Target, ribonuclease VapC from Opitutae: MKYLLDTHAAVWALEESPHLSPRVRDLILDRSPADFVIADVTILEVACLIRSSRLPRKEDPVARLEKLCALFLPVRITTQIAWRAASLDWAHRDPADRLICATALEHDLILVTRARKITEWGAVPVFIVFYVKKFSLCFASH

Starting binder, a nanobody of 114 residues: QVQLVESGGGLVQAEGSLRLSCLVSGDIPVFYLMGWYRQAPGKQREFVARILWSDYTKYADSVRGRFTISKDNSKKTLYLQMGSLQPEDTAVYYCRLDDRGSYWGQGTQVTVSS

Backbone model:
Amino acid sequence: MKYLLDTHAAVWALEESPHLSPRVRDLILDRSPADFVIADVTILEVACLIRSSRLPRKEDPVARLEKLCALFLPVRITTQIAWRAASLDWAHRDPADRLICATALEHDLILVTRARKITEWGAVPVFIVFYVKKFSLCFASH
Amino acid sequence: QVQLVESGGGLVQAEGSLRLSCLVSGDIPVFYLMGWYRQAPGKQREFVARILWSDYTKYADSVRGRFTISKDNSKKTLYLQMGSLQPEDTAVYYCRLDDRGSYWGQGTQVTVSS
Repeated sequence: MKYLLDTHAAVWALEESPHLSPRVRDLILDRSPADFVIADVTILEVACLIRSSRLPRKEDPVARLEKLCALFLPVRITTQIAWRAASLDWAHRDPADRLICATALEHDLILVTRARKITEWGAVPVFIVFYVKKFSLCFASH
Repeated sequence: QVQLVESGGGLVQAEGSLRLSCLVSGDIPVFYLMGWYRQAPGKQREFVARILWSDYTKYADSVRGRFTISKDNSKKTLYLQMGSLQPEDTAVYYCRLDDRGSYWGQGTQVTVSS
């Protein structure tokens, strides 16, 4: 295990979104599947995101969550992870972000994220997710 | 219990085409990373093409533009469409599946005559 996907990165991978940058796709392609994991709390967060949106007509929500866990092994919330999450010297109060960061710290993982609050906090090693942009759209702005 | 069975190999003329298939049997919840490898006589096994569950692909430089990897999840089948075949493409071709474990097929012979 080397990389922990945050919830947004996990959603983009599950949904096969073009927003998942080519650099992240190459990272995943060139490494063992065993190197990429999610935190247990990410399963709940993805479930909430599915419930709050109009879902694709092809799959039921539980099947999509099962696919997520088949793609990325969930790392269990242990008592050590829970205590670390509660004890982080970080003003950000979101329990999911704290559990994700605590999981990364406890297992010495690199967090794949775009979240500015996590990257600005700077306590967790990160692999920053960049958006894929069409080059022609950049020329249209002034 | 997971088995990979390649098919579609054979003898073909130079500049010809072949389509390889790899049928996956057993309980695999998702085809995380699949690929084709080949081994020519007297050489080491080499990478040909890989495909992620998301259909994102990578090719060896020697086959880029000539070969196309694809899959059909409903049929549990991986494909390799080989075009513009040359004698140097002669090899045993192996299917590989990576999830939490690694699985190899037995191989299928491709022979390209001049």

Both chains are numbered sequentially, with no antibody numbering scheme. The site on VapC was largely helical. It combined a hydrophobic patch (Ala13, Leu14, Ile28, Leu29, Pro33, Phe36, Ala70, Leu71 and Phe72) with polar residues such as Glu16, Ser17, Arg25, Asp30 and Lys67. The starting nanobody laid CDR1 against target Ala70, Leu71 and Pro33, and CDR2 mainly against target Ile28 and Leu29, while binder Lys58 formed a salt bridge with target Asp30.

All structures and binding effects here were computed and would need experiments to confirm them. Each step was made on the best design so far, called the template.

## Step 1: positions 30, 33 and 55

Val30→His and Leu33→Trp in CDR1, together with Asp55→Thr in CDR2, gave a far better predicted binder, which became the template. Leu33 had only grazed target Leu29. In a shifted pose, Trp33 lay against target Ile28, Pro33, Leu71 and Phe72 and hydrogen-bonded to the backbone of Ile28 and Arg31. An indole suits such a surface, offering a broad nonpolar face and a hydrogen-bond donor.

The backbone of Thr55 bonded to target Glu16, where Asp55 had made no lasting contact, and removing a negative charge near that glutamate may have helped. His30 kept valine's contact with target Ala70 but lost Leu71. Because the substitutions came together, none could be credited alone.

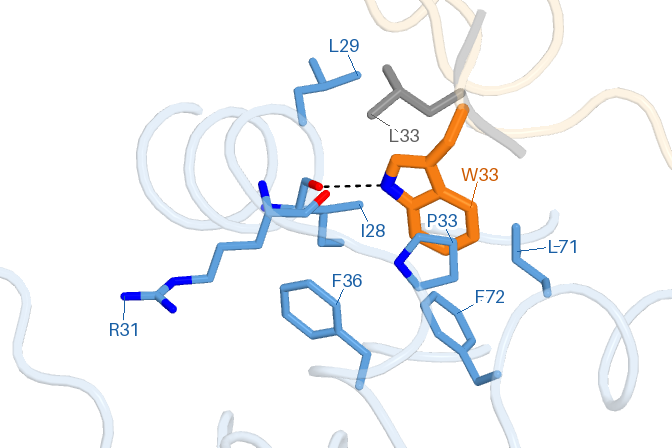
Binder Leu33→Trp near target Ile28, Pro33, Leu71 and Phe72, with the old side chain gray, the new one orange and target residues blue. In every panel, a dashed line is a polar contact in that particular model; the text goes by what most predictions agree on, which may be fewer bonds.

## Step 2: position 33

Trp33→Ala in CDR1 was predicted to be severely damaging. With the indole reduced to a methyl group, the nanobody could no longer be placed reliably on the target. This suggested that tryptophan's reach across target Ile28, Pro33, Leu71 and Phe72 helped to anchor the template.

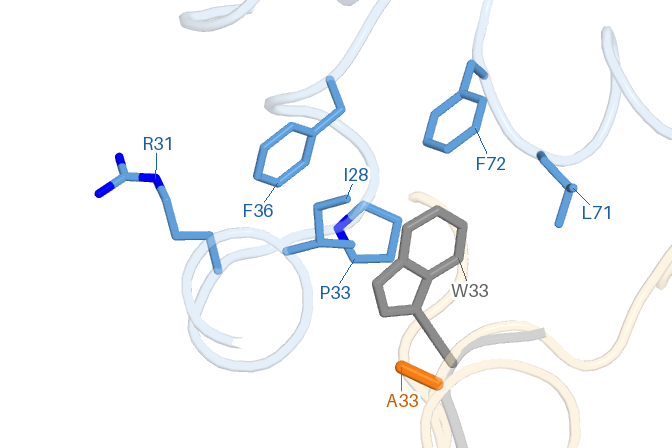
Binder Trp33→Ala beside target Ile28, Pro33, Leu71 and Phe72.

## Step 3: position 51

Ile51→Arg in CDR2 was expected to reduce affinity and was dropped. Isoleucine had only brushed target Leu29, and arginine found no stable partner. Nearby, binder Trp33 lost target Phe72 and binder Leu52 lost target Leu71. Position 51 usually faces into the nanobody fold, so a long, charged side chain may have disturbed the support beneath the loop.

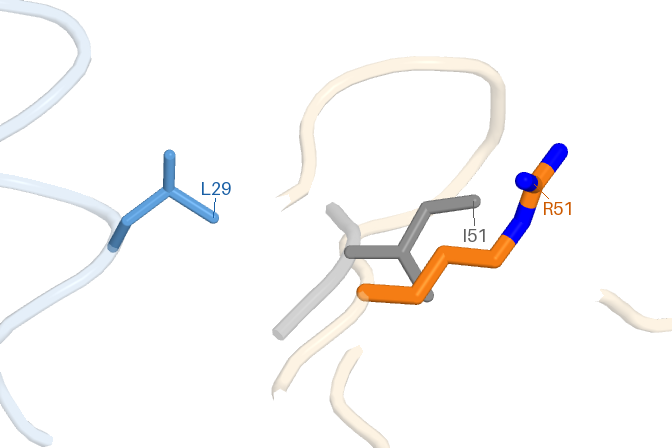
Binder Ile51→Arg near target Leu29.

## Step 4: position 52

With Leu52→Gly in CDR2, the nanobody was predicted to bind much more weakly, and leucine stayed. It had nestled against target Ile28 and Leu71, whereas glycine merely skimmed Leu29. Binder Tyr32 also lost target Leu71, and binder Tyr56 lost its bond to the backbone of target Trp12. Glycine probably left a hydrophobic gap and loosened the loop.

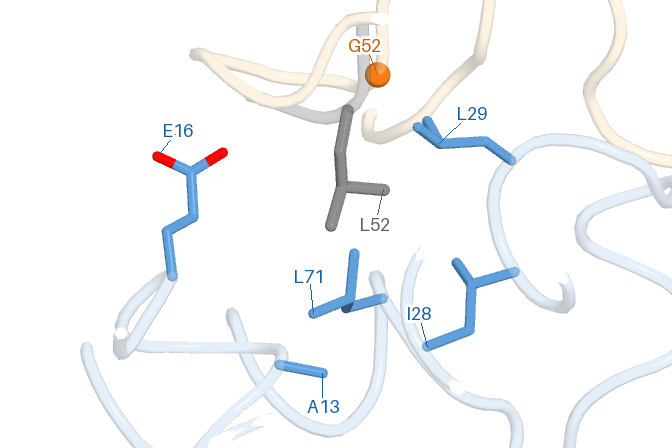
Binder Leu52→Gly near target Ile28, Leu29 and Leu71.

## Step 5: positions 32, 51 and 56

Tyr32→Trp in CDR1, combined with Ile51→Pro and Tyr56→Asn in CDR2, was computed to be highly unfavorable, so the template stood. The pose moved, and Trp32 met target Ala13, Ile28 and Leu71, where tyrosine had covered Lys67, Ala70 and Leu71. Pro51 made no sustained contact.

Tyr56 had rested on target Glu16, Ser17, Leu20 and Arg25 and hydrogen-bonded to the backbone of Trp12 and Ser17. Asn56 retained only Arg25. The backbone bonds from binder residues 53, 54 and 56 to target Glu16 also disappeared. Any of the three substitutions could have contributed.

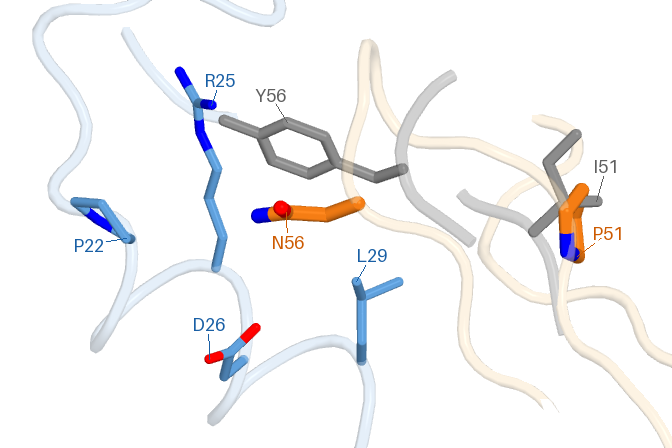
Binder Tyr56→Asn and Ile51→Pro near target Arg25, Asp26 and Leu29, with the old binder laid onto the new pose.

## Step 6: position 56

Tyr56→Leu on its own made a much poorer predicted binder and was set aside. Leucine touched target Glu16, Arg25 and Leu29, but lost Ser17, Leu20 and the hydrogen bonds that the tyrosine residue had made. Hydrophobic bulk was apparently not enough at this partly polar edge, where a flat ring tipped with a hydroxyl could both pack and reach the target's backbone.

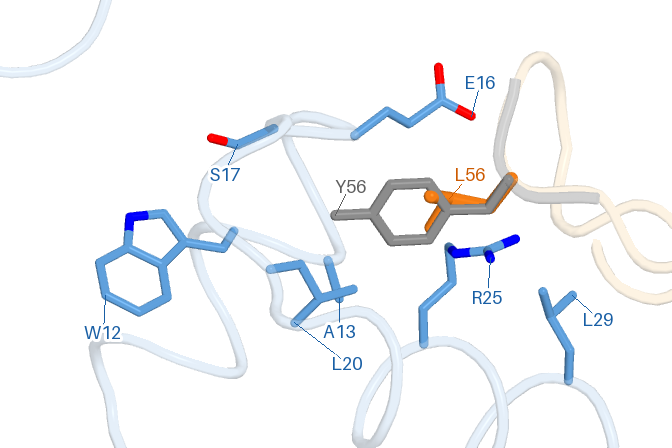
Binder Tyr56→Leu among target Trp12, Glu16, Ser17, Leu20 and Arg25.

## Step 7: position 57

Thr57→Ile in CDR2 was expected to reduce affinity sharply, and threonine was kept. It had scarcely reached target Leu29, and isoleucine made no consistent contact, so direct contacts did not explain the loss. The effect may have passed through the loop's shape, since binder Leu52 lost target Leu71 and binder Trp53 lost its backbone bond to target Glu16.

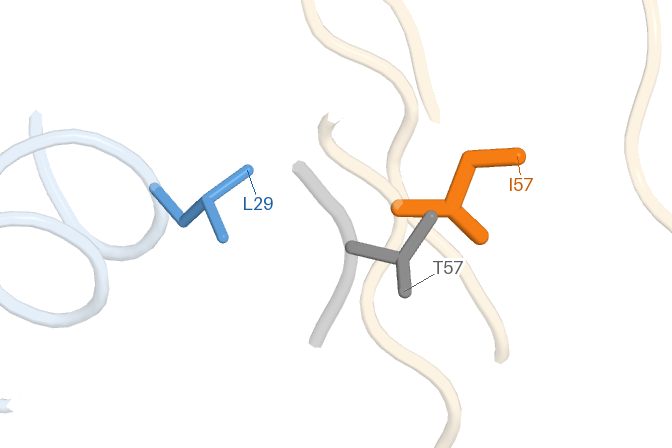
Binder Thr57→Ile near target Leu29.

## Step 8: position 99

Asp99→Leu in CDR3 was predicted to be advantageous and joined the template. Both side chains made only glancing contact with target Pro33, so the contacts offered no explanation. Removing a charge or altering the conformation of CDR3 might have been responsible.

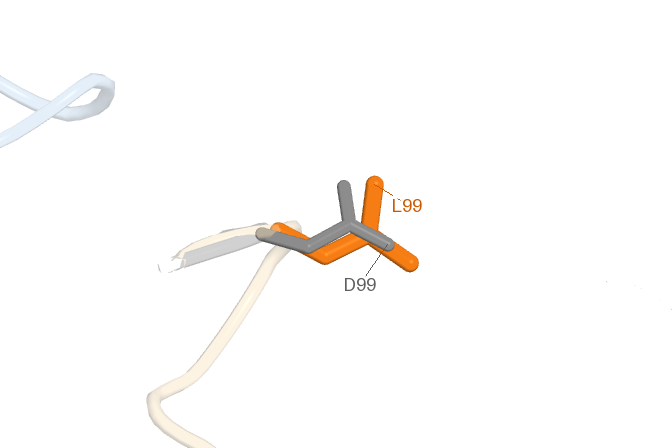
Binder Asp99→Leu, with no target residue close enough to be drawn.

## Step 9: position 50

Arg50→Gly in CDR2 was computed to be strongly unfavorable and was not retained. Arginine had hydrogen-bonded to the backbone of target Leu29 and Arg31, and without it no dependable pose emerged. Carbonyls at the end of a helix are natural partners for a guanidinium group, and these bonds probably helped to orient the nanobody.

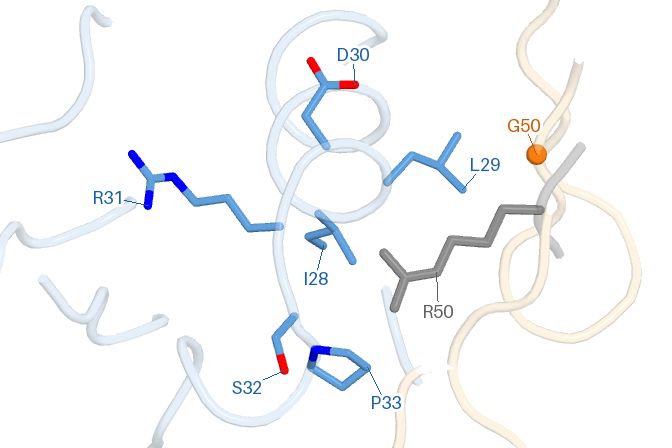
Binder Arg50→Gly beside target Leu29, Asp30 and Arg31.

## Step 10: position 32

The Tyr32→Met variant in CDR1 was predicted to bind far more weakly than the template. Methionine kept tyrosine's contact with target Leu71 but lost Ala70, and the backbones of binder Trp53, Thr55 and Tyr56 let go of target Glu16. A flexible chain seemed unable to brace the interface against this helix as the ring had.

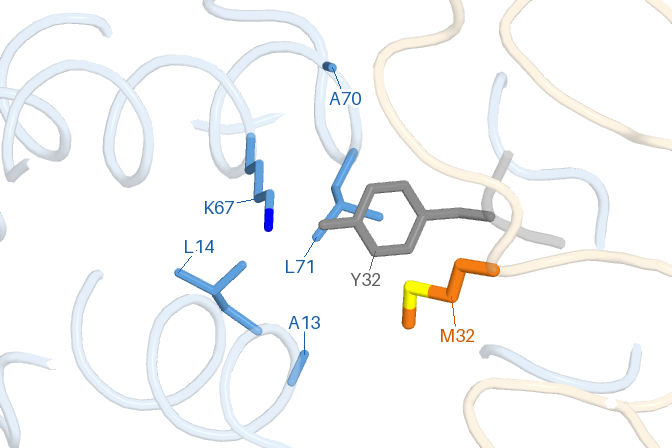
Binder Tyr32→Met near target Lys67, Ala70 and Leu71.

## Step 11: position 52

Leu52→Met was expected to reduce affinity, and leucine again remained. Methionine touched target Ala13 in place of Ile28 and Leu71. Taken with the larger predicted loss for glycine, this suggested that a nonpolar side chain helped here, and that leucine's branched shape fitted better than a linear one.

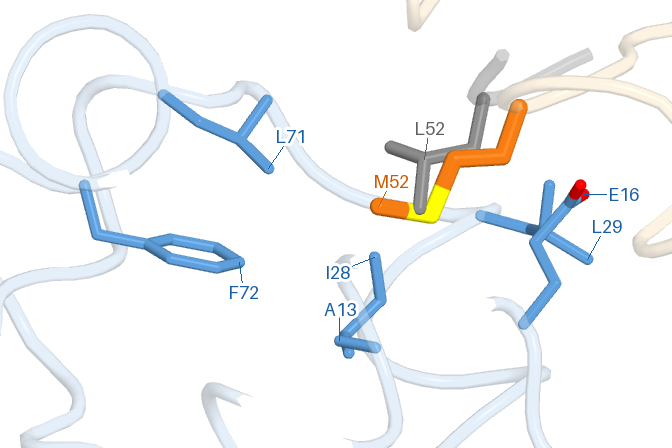
Binder Leu52→Met near target Ala13, Ile28 and Leu71.

## Step 12: position 33

A far poorer predicted binder resulted from Trp33→Met, which went no further. In this template, tryptophan spanned target Ile28, Pro33, Phe36 and Leu71. Methionine reached only Ile28 and Leu29, and binder Trp53 lost its backbone bond to target Glu16. A slender side chain apparently could not cover so wide a patch.

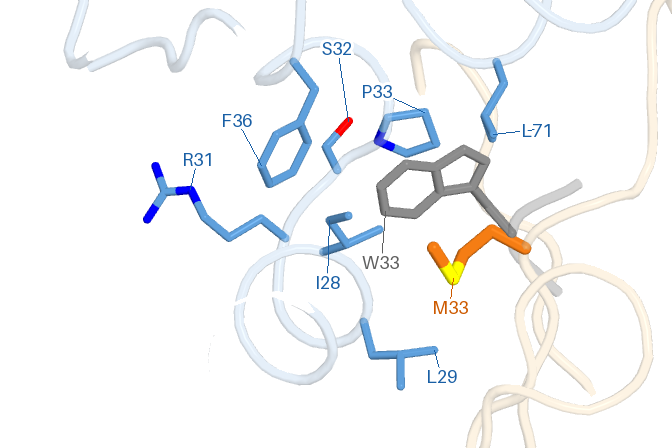
Binder Trp33→Met among target Ile28, Leu29, Pro33, Phe36 and Leu71.

## Step 13: position 53

Trp53→Ile in CDR2 was expected to enhance affinity and was carried forward. Trp53 had engaged the target through a backbone bond to Glu16, without steady packing from its ring. Isoleucine preserved that bond and settled against target Leu14, Glu16 and Leu71, while binder Trp33 gained a hydrogen bond to the backbone of target Leu71. The compact side chain probably fitted a space that the indole had used poorly.

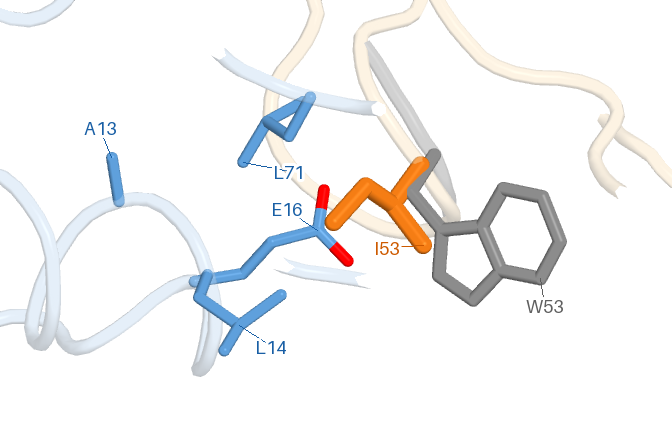
Binder Trp53→Ile near target Leu14, Glu16 and Leu71.

## Step 14: position 33

Trp33→Gly was predicted to be damaging, so tryptophan stayed. Its packing across target Ile28, Pro33, Phe36, Leu71 and Phe72 and its bond to the Leu71 backbone gave way to a faint touch on Pro33. The penalty was smaller than for alanine or methionine, though the template had changed since those steps. New hydrogen bonds from binder Asp98 to target Ser32, and from binder Arg100 to the backbone of target Cys69, may have partly compensated.

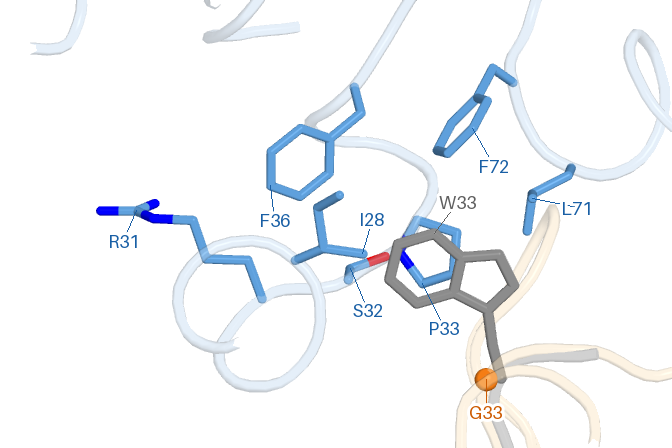
Binder Trp33→Gly beside target Ile28, Pro33, Phe36, Leu71 and Phe72.

## Step 15: position 32

With Tyr32→Phe, the nanobody was predicted to bind more tightly, and this design became the template. Phenylalanine kept target Ala70 and Leu71 and added Lys67, while binder Tyr56 picked up target Leu29. Tyrosine's hydroxyl had made no hydrogen bond to the target, so removing it may have let the ring sit more comfortably on this mostly nonpolar surface.

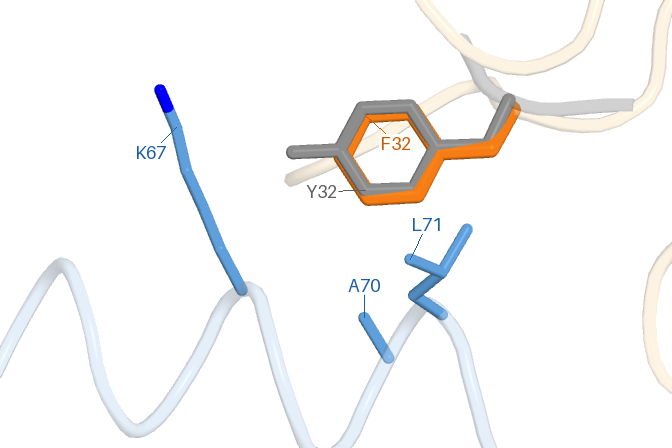
Binder Tyr32→Phe against target Lys67, Ala70 and Leu71.

## Step 16: positions 54, 56 and 98

Ser54→Trp and Tyr56→Val in CDR2, with Asp98→Met in CDR3, were together computed to be very unfavorable and were discarded. Ser54 had bonded to target Glu16 through both backbone and side chain. In a shifted pose, Trp54 gave up those bonds, spread over target Ala13, Glu16, Leu20, Arg25, Ile28 and Leu29, and bonded to the Ala13 backbone.

Val56 retained only target Leu29, while Met98 touched target Pro33 as aspartate had. The extensive new packing did not offset the losses, although the cost could not be assigned to one substitution.

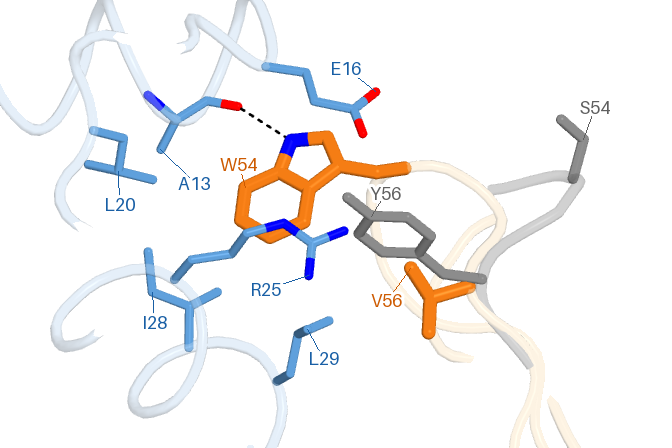
Binder Tyr56→Val and Ser54→Trp near target Glu16, Leu20, Arg25 and Leu29, with the old binder laid onto the new pose.

## Step 17: position 100

Arg100→Gln in CDR3 was predicted to be tolerated, with little change either way, and the template was kept. Arginine had only skirted target Cys69, Ala70 and Leu73, and glutamine made no persistent contact, consistent with a peripheral position.

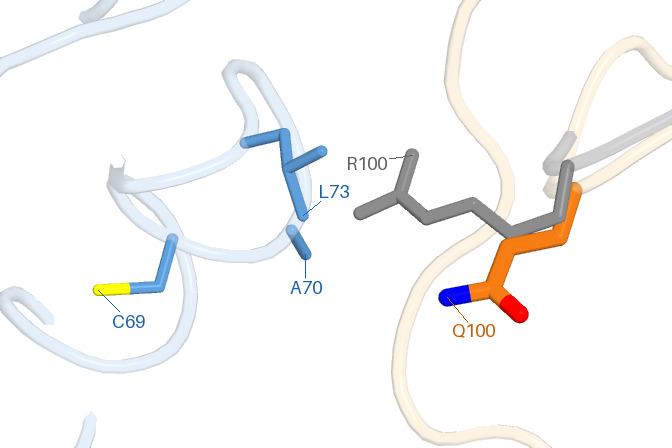
Binder Arg100→Gln near target Cys69, Ala70 and Leu73.

## The resulting design

The best design came from step 15 and carried Val30→His, Tyr32→Phe, Leu33→Trp, Trp53→Ile, Asp55→Thr and Asp99→Leu. It was a far better predicted binder than the starting nanobody, and its interface was modelled with confidence.

Final sequence: QVQLVESGGGLVQAEGSLRLSCLVSGDIPHFFWMGWYRQAPGKQREFVARILISTYTKYADSVRGRFTISKDNSKKTLYLQMGSLQPEDTAVYYCRLDLRGSYWGQGTQVTVSS

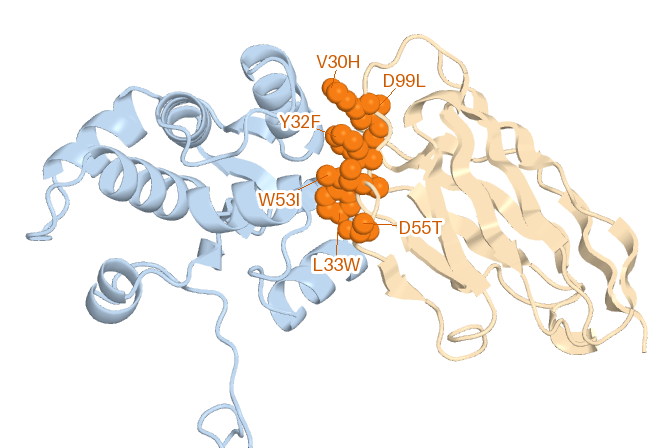
The whole final complex, with the target pale blue, the binder pale orange and side chains that differ from the start as orange spheres.

## What this target wants from a binder

The predictions favored closely fitted nonpolar side chains on the target's hydrophobic patch: a broad indole at binder position 33, a plain phenyl ring at 32, and branched aliphatic residues at 52 and 53. All four converged on target Leu71.

Around that core, they favored hydrogen bonds, often involving backbone atoms. Binder Arg50 held the backbone of target Leu29 and Arg31, binder residues 53 to 56 gathered around target Glu16, and the hydroxyl-bearing ring of binder Tyr56 reached target Ser17. Small polar residues at binder positions 54 and 55 and the salt bridge from binder Lys58 to target Asp30 were part of this arrangement, though none was tested alone. CDR3 made little contact, but leucine was preferred to aspartate at 99, and glutamine was tolerated at 100.

The predictions argued against shrinking binder Trp33, Arg50, Leu52 or Tyr56, and against methionine at 32, 33 or 52. They also discouraged replacing binder Ile51 or Thr57, which hardly met the target but may have supported CDR2. Loss of that loop's backbone bonds to target Glu16 was a recurring feature of the poorer predicted binders.